Student: How can a nanobody grip a site that mixes oily side chains, charged groups and backbone that needs hydrogen bonds? The target is an unannotated protein from an Actinomycetes bacterium, possibly just one domain of it.

Target sequence: MTSQDTKISSDEFRRVCGHYVTGVGVVTAMVENSPIGFSINSFTSVSLDPLLVSFYAAHTSSTWAQMKHSEFFAVNILSESQHELISVFSKKGIDRFAGLDWEHSPVTGSPLLSNTSGWIDCRISQVQDIGDHHLIVGEVLGLHAVSDIAPLAYYRGKFVSLAS

Starting nanobody: QVQLAETGGGLVQPGGARTLSCAASESIDDFHFLGWYRQAPGKPRELVAEIISDGKIKYGDSLKGRFTISRDNAANTVNLQMNNLAPEDTALYYCNAVDFGFHGSEDYWGQGTQVTVSS

Backbone model:
């Protein structure tokens, strides 16, 4: 029997992967003087020397298709009160930054969203094709955490808060 | 391949009521956000109402109390009840769904249904 005859469904794969709890983030950048961004839950720390992080973007992501032309990005680690930003940063055809409080990073210019649990400011280091996604590796140029703001989590298909 | 189809639009008298319905080609339980947006000519698309997967609902500014969003799992639809309609409610109404699933999210939009409130 070949591996093609015994296939794990995408739904089952996603269900099982959801048992591994993640944070939730918004990746932001400036492209042609306009802020862009999209939501992720694939953030990973990669290396201590050099300081590297990573995330995945689908091959079909129109926002990544624009963002790859920026030299820089920021990962905004969402706080437990920021459910709305996931909805906003998931929708094509709306102005995702309208009415949001954000500021330019002093290092890269990438948008840093207000009231997050923290952020990681990066230069794009590598982009690789892996299956149906791009793996994006960022070299860390700056970072910040807010110690009294609890993060938003994603667990078994639901957005949840951590107990304090 | 997710398809969203809006129905229920049309011409309405001022003060009237109307229910819009959005049928999905996939189970509505598969989506993290289900909602309605609207766009009047020359204006940006704006939030009308949205249901989050935990059951919380957000309404656009000044629409709470007149508009009610609900889901009907048996019919696999997301419905918008609109009451006390006025000419400023004239717009193209869009159904929207978001799947925050695998490493990020995908969004889906219907083609829209026109609601016109006579002046």
């Amino acid at each position: 029997m070949t591996s093609q005859d015994t296939k794990i469904s995408s739904d089952e794969f996603r269900r099982v992967c959801g048992h591994y709890v993640t944070g939730v983030g918004v990746v932001t950048a400036m492209v042609e003087n306009s802020p862009i961004g999209f939501s992720i839950n694939s953030f990973t720390s990669v290396s201590l020397d050099p300081l590297l992080v990573s995330f995945y973007a689908a091959h079909t992501s129109s926002t990544w298709a624009q963002m790859k032309h920026s030299e820089f990005f920021a990962v905004n680690i969402l706080s437990e009160s920021q459910h709305e930003l996931i909805s906003v940063f998931s929708k094509k055809g709306i102005d995702r930054f309208a009415g949001l409080d954000w500021e330019h990073s002093p290092v890269t210019g990438s948008p840093l969203l207000s009231n997050t649990s923290g952020w990681i400011d990066c230069r794009i280091s590598q982009v690789q094709d892996i299956g149906d996604h791009h793996l994006i590796v960022g070299e860390v140029l700056g970072l910040h955490a807010v110690s009294d703001i609890a993060p938003l989590a994603y667990y078994r298909g639901k957005f949840v808060s951590l107990a304090s | 391949q997710v398809q969203l189809a809006e129905t229920g639009g049309g011409l309405v008298q001022p003060g009237g009521a109307r229910t819009l319905s959005c049928a999905a080609s996939e189970s509505i339980d598969d989506f993290h956000f289900l909602g309605w947006y609207r766009q009047a000519p020359g204006k940006p698309r704006e939030l009308v109402a949205e249901i989050i997967s935990d059951g919380k609902i957000k309404y656009g500014d000044s629409l709470k109390g007149r508009f009610t969003i609900s889901r009907d799992n048996a019919a696999n639809t997301v419905n918008l009840q609109m009451n006390n309609l006025a000419p400023e409610d004239t717009a193209l109404y869009y159904c929207n769904a978001v799947d925050f699933g695998f490493h990020g999210s995908e969004d889906y939009w219907g083609q829209g249904t026109q609601v016109t409130v006579s002046s």

Tutor: It has to cover the oily surface while giving partners to the polar groups it takes out of water. Every structure and outcome here is computed, and none is measured. Numbering runs sequentially along each chain, not by an antibody scheme. Each candidate is compared with the parent sequence, the best design so far.

Student: What do the binder replacements S53V and H103Y do?

Tutor: They are predicted to stabilize the complex, and both enter the parent sequence. In CDR2, V53 grazes target G157, K158 and F159, where serine has no lasting contact. In CDR3, Y103 keeps target H133 but trades N41, S42 and Y56 for F13 and R14, which binder F102 releases. Either replacement could supply the gain.

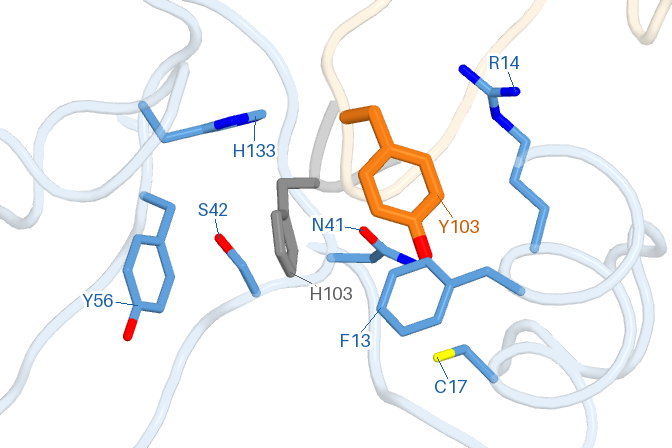
H103Y near target F13, R14, N41 and H133, with the old side chain gray, the new one orange and target residues blue. Throughout, dashed lines are the polar contacts of just the one model drawn; the text follows the consensus of the predictions, so the two can differ.

Student: What about H32L with Y103G?

Tutor: Computed binding goes down sharply, so neither is kept. In CDR1, H32 hydrogen-bonds to target Y154 and the G157 backbone; leucine still lies against Y154 and F159 but cannot make those bonds. G103 exchanges the ring's contacts for backbone bonds to target N41 and S42.

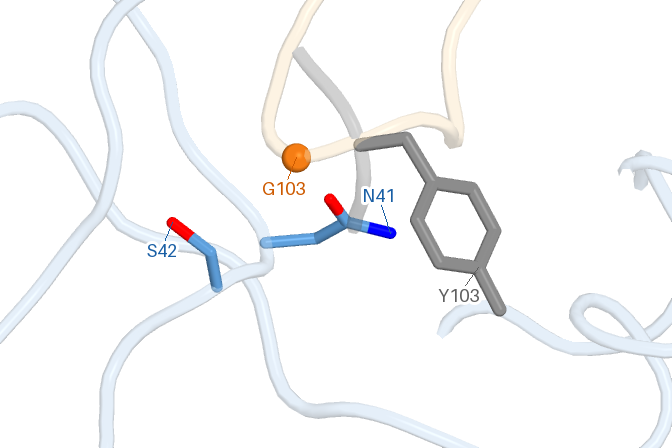
Y103G beside target N41 and S42, with the old binder laid onto the new pose.

Student: And I52S with F102G?

Tutor: This candidate ranks higher and becomes the parent sequence. S52 only brushes target H83, which isoleucine rests against. G102 gives up target S42, Y56 and a backbone bond to N41. These losses don't explain the gain, though glycine may let the loop settle more easily.

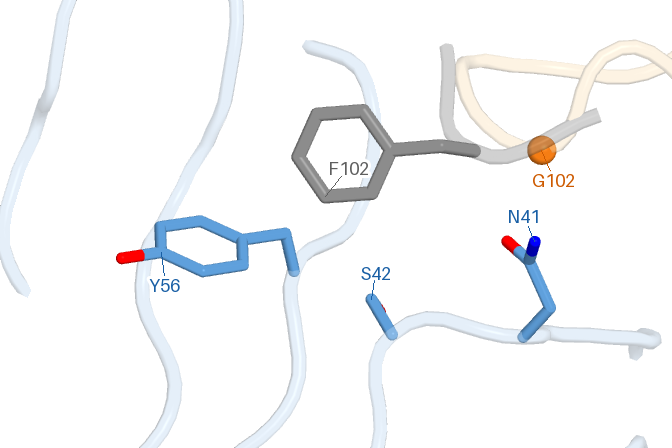
F102G beside target N41, S42 and Y56.

Student: How do F33G, E50S, K58R and G101E fare?

Tutor: They rank far lower, and the binder cannot be placed reliably. In the parent sequence, F33 covers target H83, I86, S87 and F159, while E50 bonds to target S87 and pairs with K91. Stripping both side chains plausibly costs more than altering the lightly engaged positions 58 and 101, but nothing separates them.

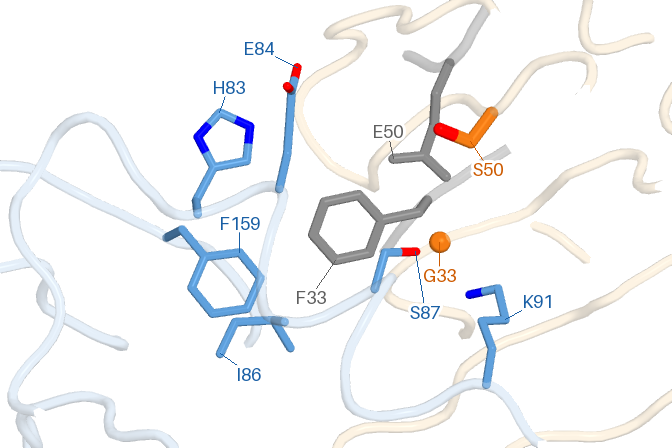
F33G and E50S with target H83, I86, S87, K91 and F159.

Student: What happens with F33W, S52R, K56G and D107E?

Tutor: They are predicted to destabilize the complex greatly. W33 meets the same target residues as phenylalanine, and R52 bonds to target H83 while G56 lets go of it. E107 retains a bond to the target K92 backbone but loses the salt bridge, suggesting that the acid's length matters as well as its charge.

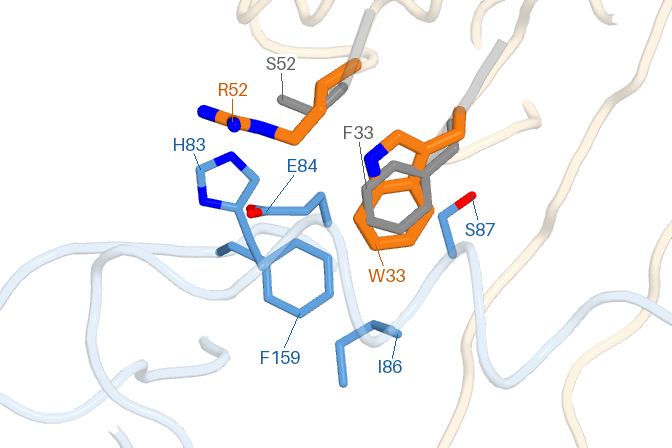
F33W and S52R near target H83, I86, S87 and F159.

Student: What about E50D, S52A, G102H and G104D?

Tutor: Computed binding goes down. D50 preserves the links to target S87 and K91, and A52 stays marginal. H102 gains target R14, C17 and a backbone bond to N41, and D104 bonds to target H133. However, binder Y103 shifts off target F13 and R14, so the added contacts may come at the cost of rearranging the loop.

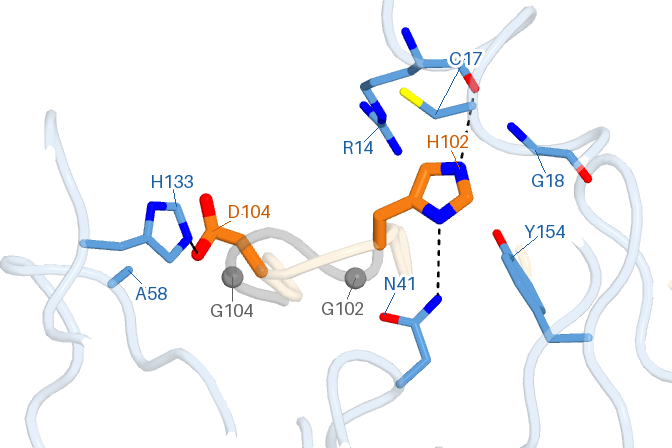
G102H and G104D near target R14, C17, N41 and H133.

Student: And D30K with Y103G?

Tutor: The ranking is about unchanged, and the parent sequence stays. K30 forms a new salt bridge with target D11. G103 loses target F13, R14 and a backbone bond to H133, while binder D99 and F100 take up R14. Either the tyrosine is dispensable or these gains offset its loss.

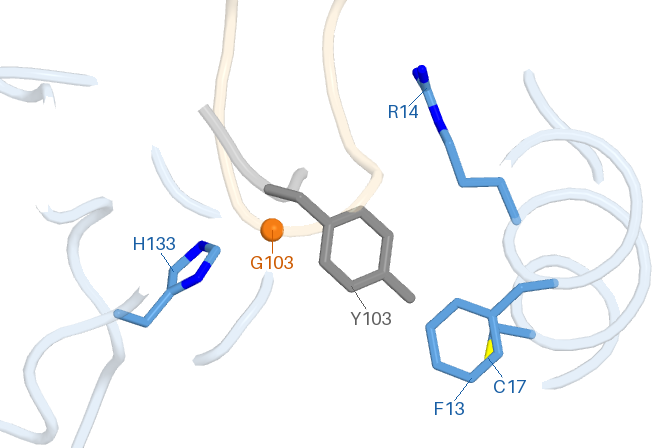
Y103G near target F13, R14, C17 and H133.

Student: What do K56R, N96M, Y103D and S105N give?

Tutor: A candidate that ranks far lower. R56 adds a hydrogen bond to target H83, and N105 adds bonds to target S39. But M96 cannot reproduce asparagine's bond to target K91, and D103 holds only target H133. Taking a polar partner from a lysine at the interface may be part of the cost.

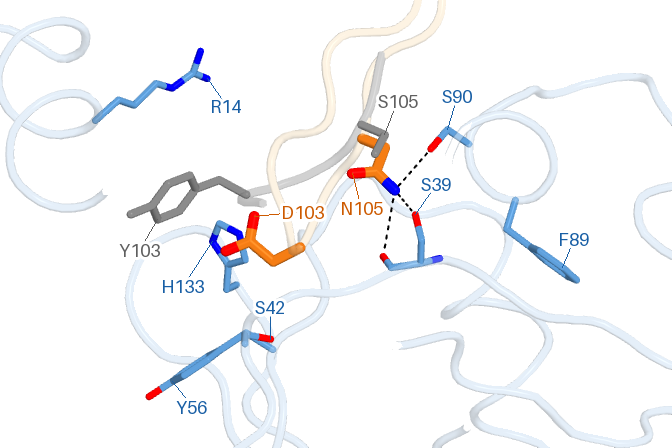
Y103D and S105N near target R14, S39, S90 and H133.

Student: How about G101S with G102K?

Tutor: Computed binding stays roughly level, and neither is carried forward. S101 only skims target R14. K102 reaches target N41 and S42 and takes over the backbone bond to H133 from binder Y103, while binder S105 leaves target S90. The contacts seem merely redistributed.

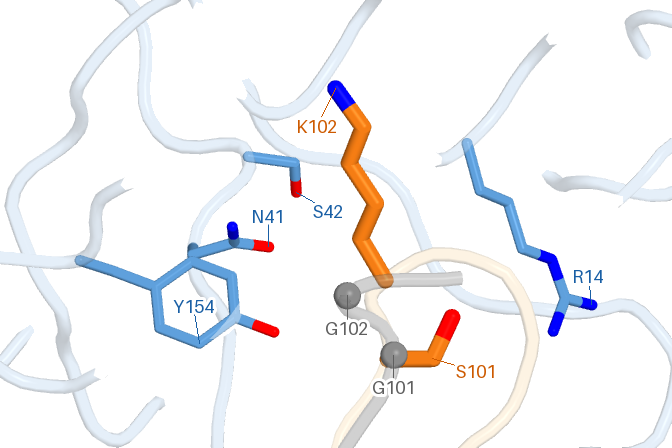
G102K and G101S near target R14, N41 and S42.

Student: And S52K with D107E?

Tutor: The pair is predicted to destabilize the complex strongly. K52 lies along target H83 and E84, while binder K56 loses H83. E107 again lacks aspartate's salt bridge to target K92. That is a plausible cause, although both glutamate candidates also put a positive charge at position 52.

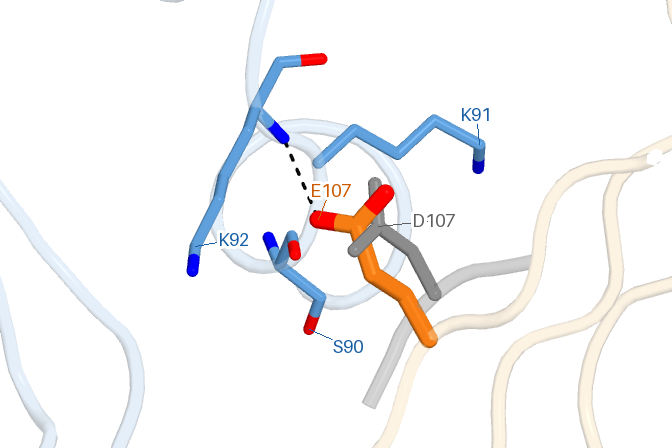
D107E beside target S90, K91 and K92.

Student: What comes of H32L, S52N, Y103S and S105G?

Tutor: This candidate ranks lower. S103 pairs its backbone with target N41 and S42, G105 does so with target S39, and N52 bonds to target H83. Against that, L32 forfeits histidine's hydrogen bonds and binder F100 slips off target S39 and I40, which may outweigh the new pairing.

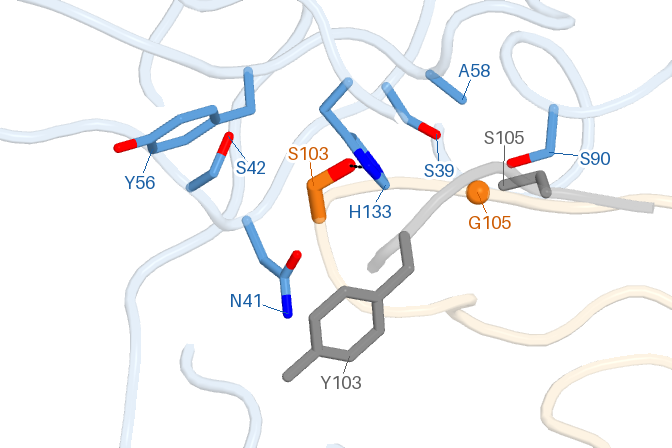
Y103S and S105G near target S39, N41, S42 and S90.

Student: What if only H32L and S52N are made?

Tutor: Computed binding goes down steeply. N52 just brushes target H83 and F159. L32 again lacks the bonds to target Y154 and G157, and binder F100 loses target F159. The larger drop suggests that the replacements at 103 and 105 soften the damage in the previous candidate.

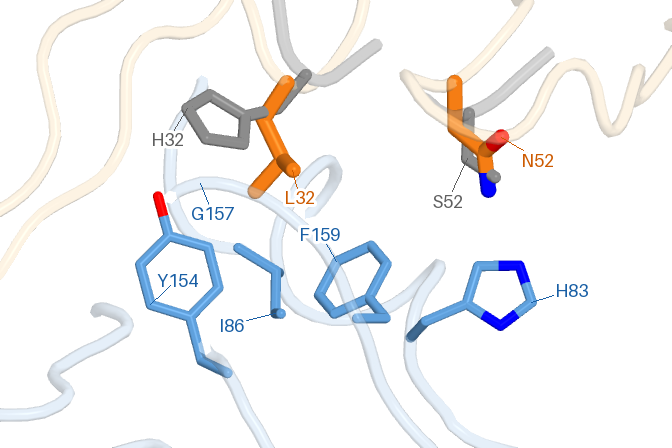
H32L and S52N near target H83, Y154, G157 and F159.

Student: What about S52R, F100Y, Y103R and D107A?

Tutor: They rank far lower. F100 nestles among target S39, I40, N41, I86, Y154 and F159; tyrosine loses the S39 to N41 stretch, perhaps because its hydroxyl fits poorly. A107 gives up target K92 altogether. R52 bonds to target H83, and R103 swaps target F13 and R14 for Y56. No single replacement can take the blame.

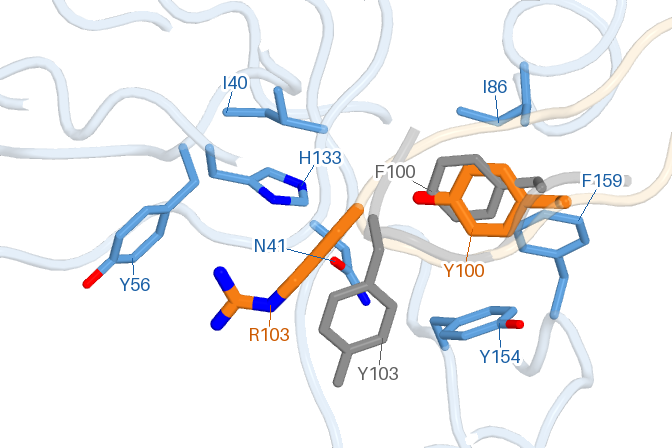
F100Y and Y103R near target I40, N41, Y56, H133 and Y154.

Student: And F100L with Y103F?

Tutor: A large destabilization is predicted. L100 holds only target I86 and F159, while F103 moves into much of the vacated site, meeting target V24, S39, I40, N41, I86 and Y154. That patch appears to favor a phenyl ring, but supplying it from another position may distort the loop.

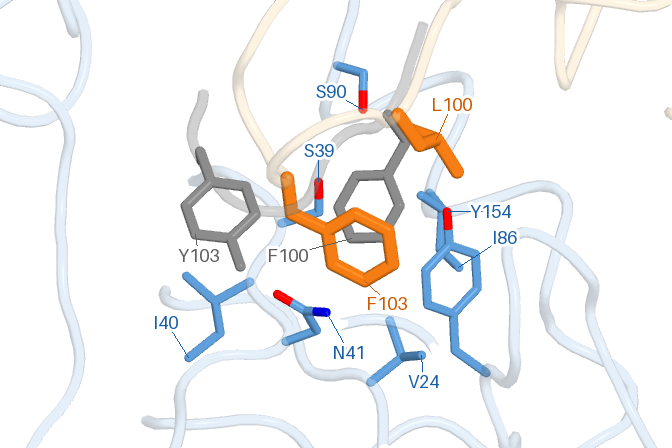
F100L and Y103F near target V24, I40, I86 and Y154.

Student: How do G102I and S105A fare?

Tutor: They rank lower. I102 gains contact with target F13. A105 stays against target S90 but has no hydroxyl to bond with it. Other candidates shed that bond without a net penalty, so the contacts don't fully explain this drop.

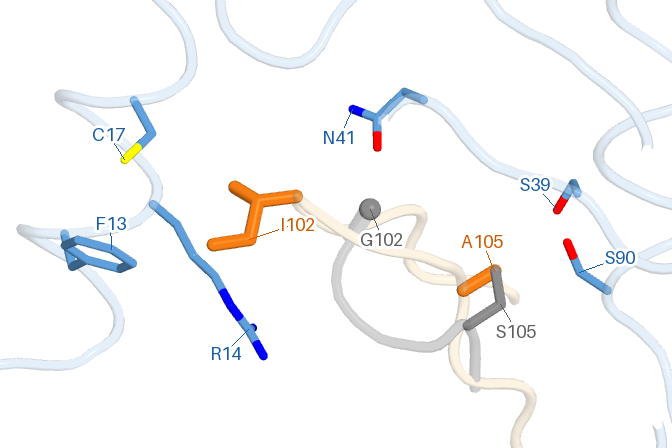
G102I and S105A near target F13, N41 and S90.

Student: What about H32L with K58R?

Tutor: Computed binding goes down. R58 leans on target E84 but also approaches the like-charged K91, which loses its bond to binder Y37. L32 once more sacrifices the bonds to target Y154 and G157. Every candidate carrying it ranks lower, which implicates leucine even though it never appears alone.

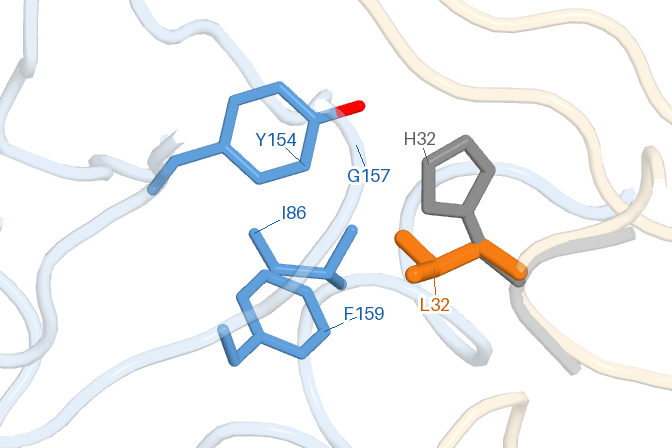
H32L beside target I86, Y154, G157 and F159.

Student: What do K58R, Y103G, G104Q and S105G do?

Tutor: They are predicted to stabilize the complex, and all join the parent sequence. G103 and G105 exchange their predecessors' contacts for backbone-to-backbone bonds with target N41 and S39. Q104, replacing a scarcely engaged glycine, rests on target F38 and bonds to S61 and the A58 backbone. R58 meets target E84 more fully, and binder D99 pairs with target R14, though binder Y37 and F100 lose hydrogen bonds. The glycines may let CDR3 lie close along the target strand, but the credit belongs to the set.

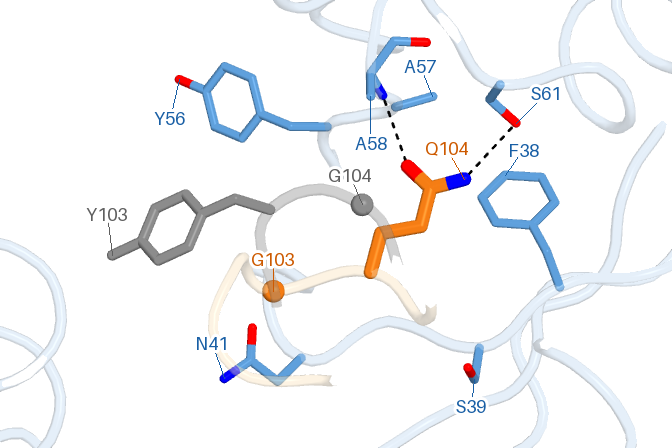
Y103G and G104Q near target F38, S39, N41, A58 and S61.

Student: And R58G with F100L?

Tutor: That candidate ranks far lower and is not kept. G58 abandons target E84. L100 retains much of the oily patch but misses target S39 and I40, and binder D107 and W109 each lose a hydrogen bond to target K92. Leucine again seems a poor substitute for the ring, though losing arginine may contribute.

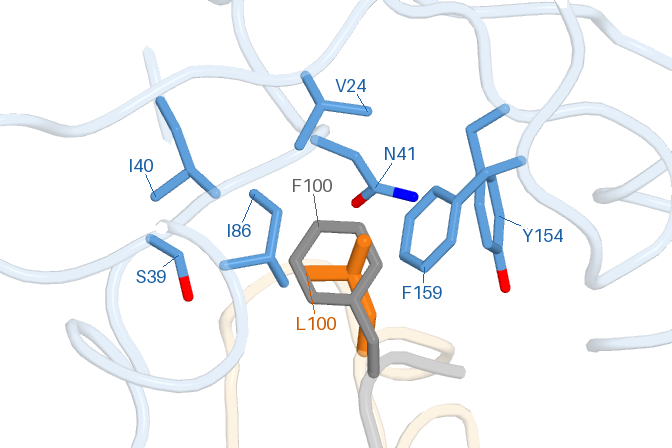
F100L near target V24, S39, I40, I86 and F159.

Student: Which design is best overall, and what does this target want?

Tutor: The best carries I52S, S53V, K58R, F102G, H103G, G104Q and S105G. It ranks far higher than the start, with a confidently predicted interface.

Final nanobody: QVQLAETGGGLVQPGGARTLSCAASESIDDFHFLGWYRQAPGKPRELVAEISVDGKIRYGDSLKGRFTISRDNAANTVNLQMNNLAPEDTALYYCNAVDFGGGQGEDYWGQGTQVTVSS

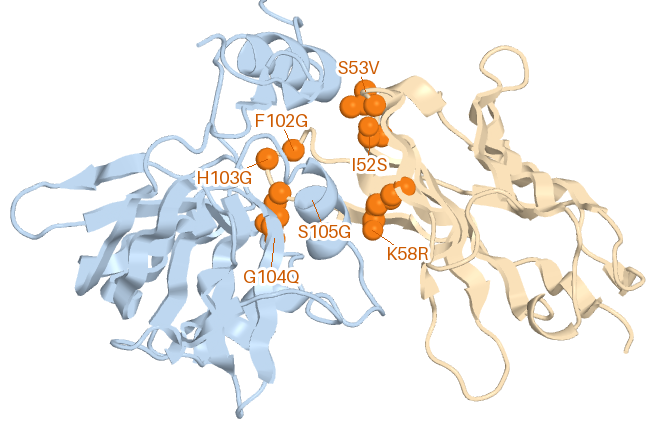
The whole final complex, with the target pale blue, the binder pale orange and side chains that differ from the start as orange spheres.

Tutor: The predictions favor an aromatic center, with binder F100 among target V24, I40, I86, Y154 and F159, and binder F33 against the target helix at H83 to S87. Around it they favor well-matched polar groups: binder H32 for target Y154 and G157, binder E50 and N96 for target K91, and binder D99 and D107 for target R14 and K92 respectively. In CDR3, they favor glycines at 102, 103 and 105 together with glutamine at 104, a combination that pairs backbone with backbone.

They disfavor candidates with leucine at binder position 32, leucine or tyrosine at 100, or a positive residue at 52 combined with loss of D107, though all of these come from combined replacements. Extra contacts at the rim are not expected to make up for disturbing the aromatic center or its polar partners.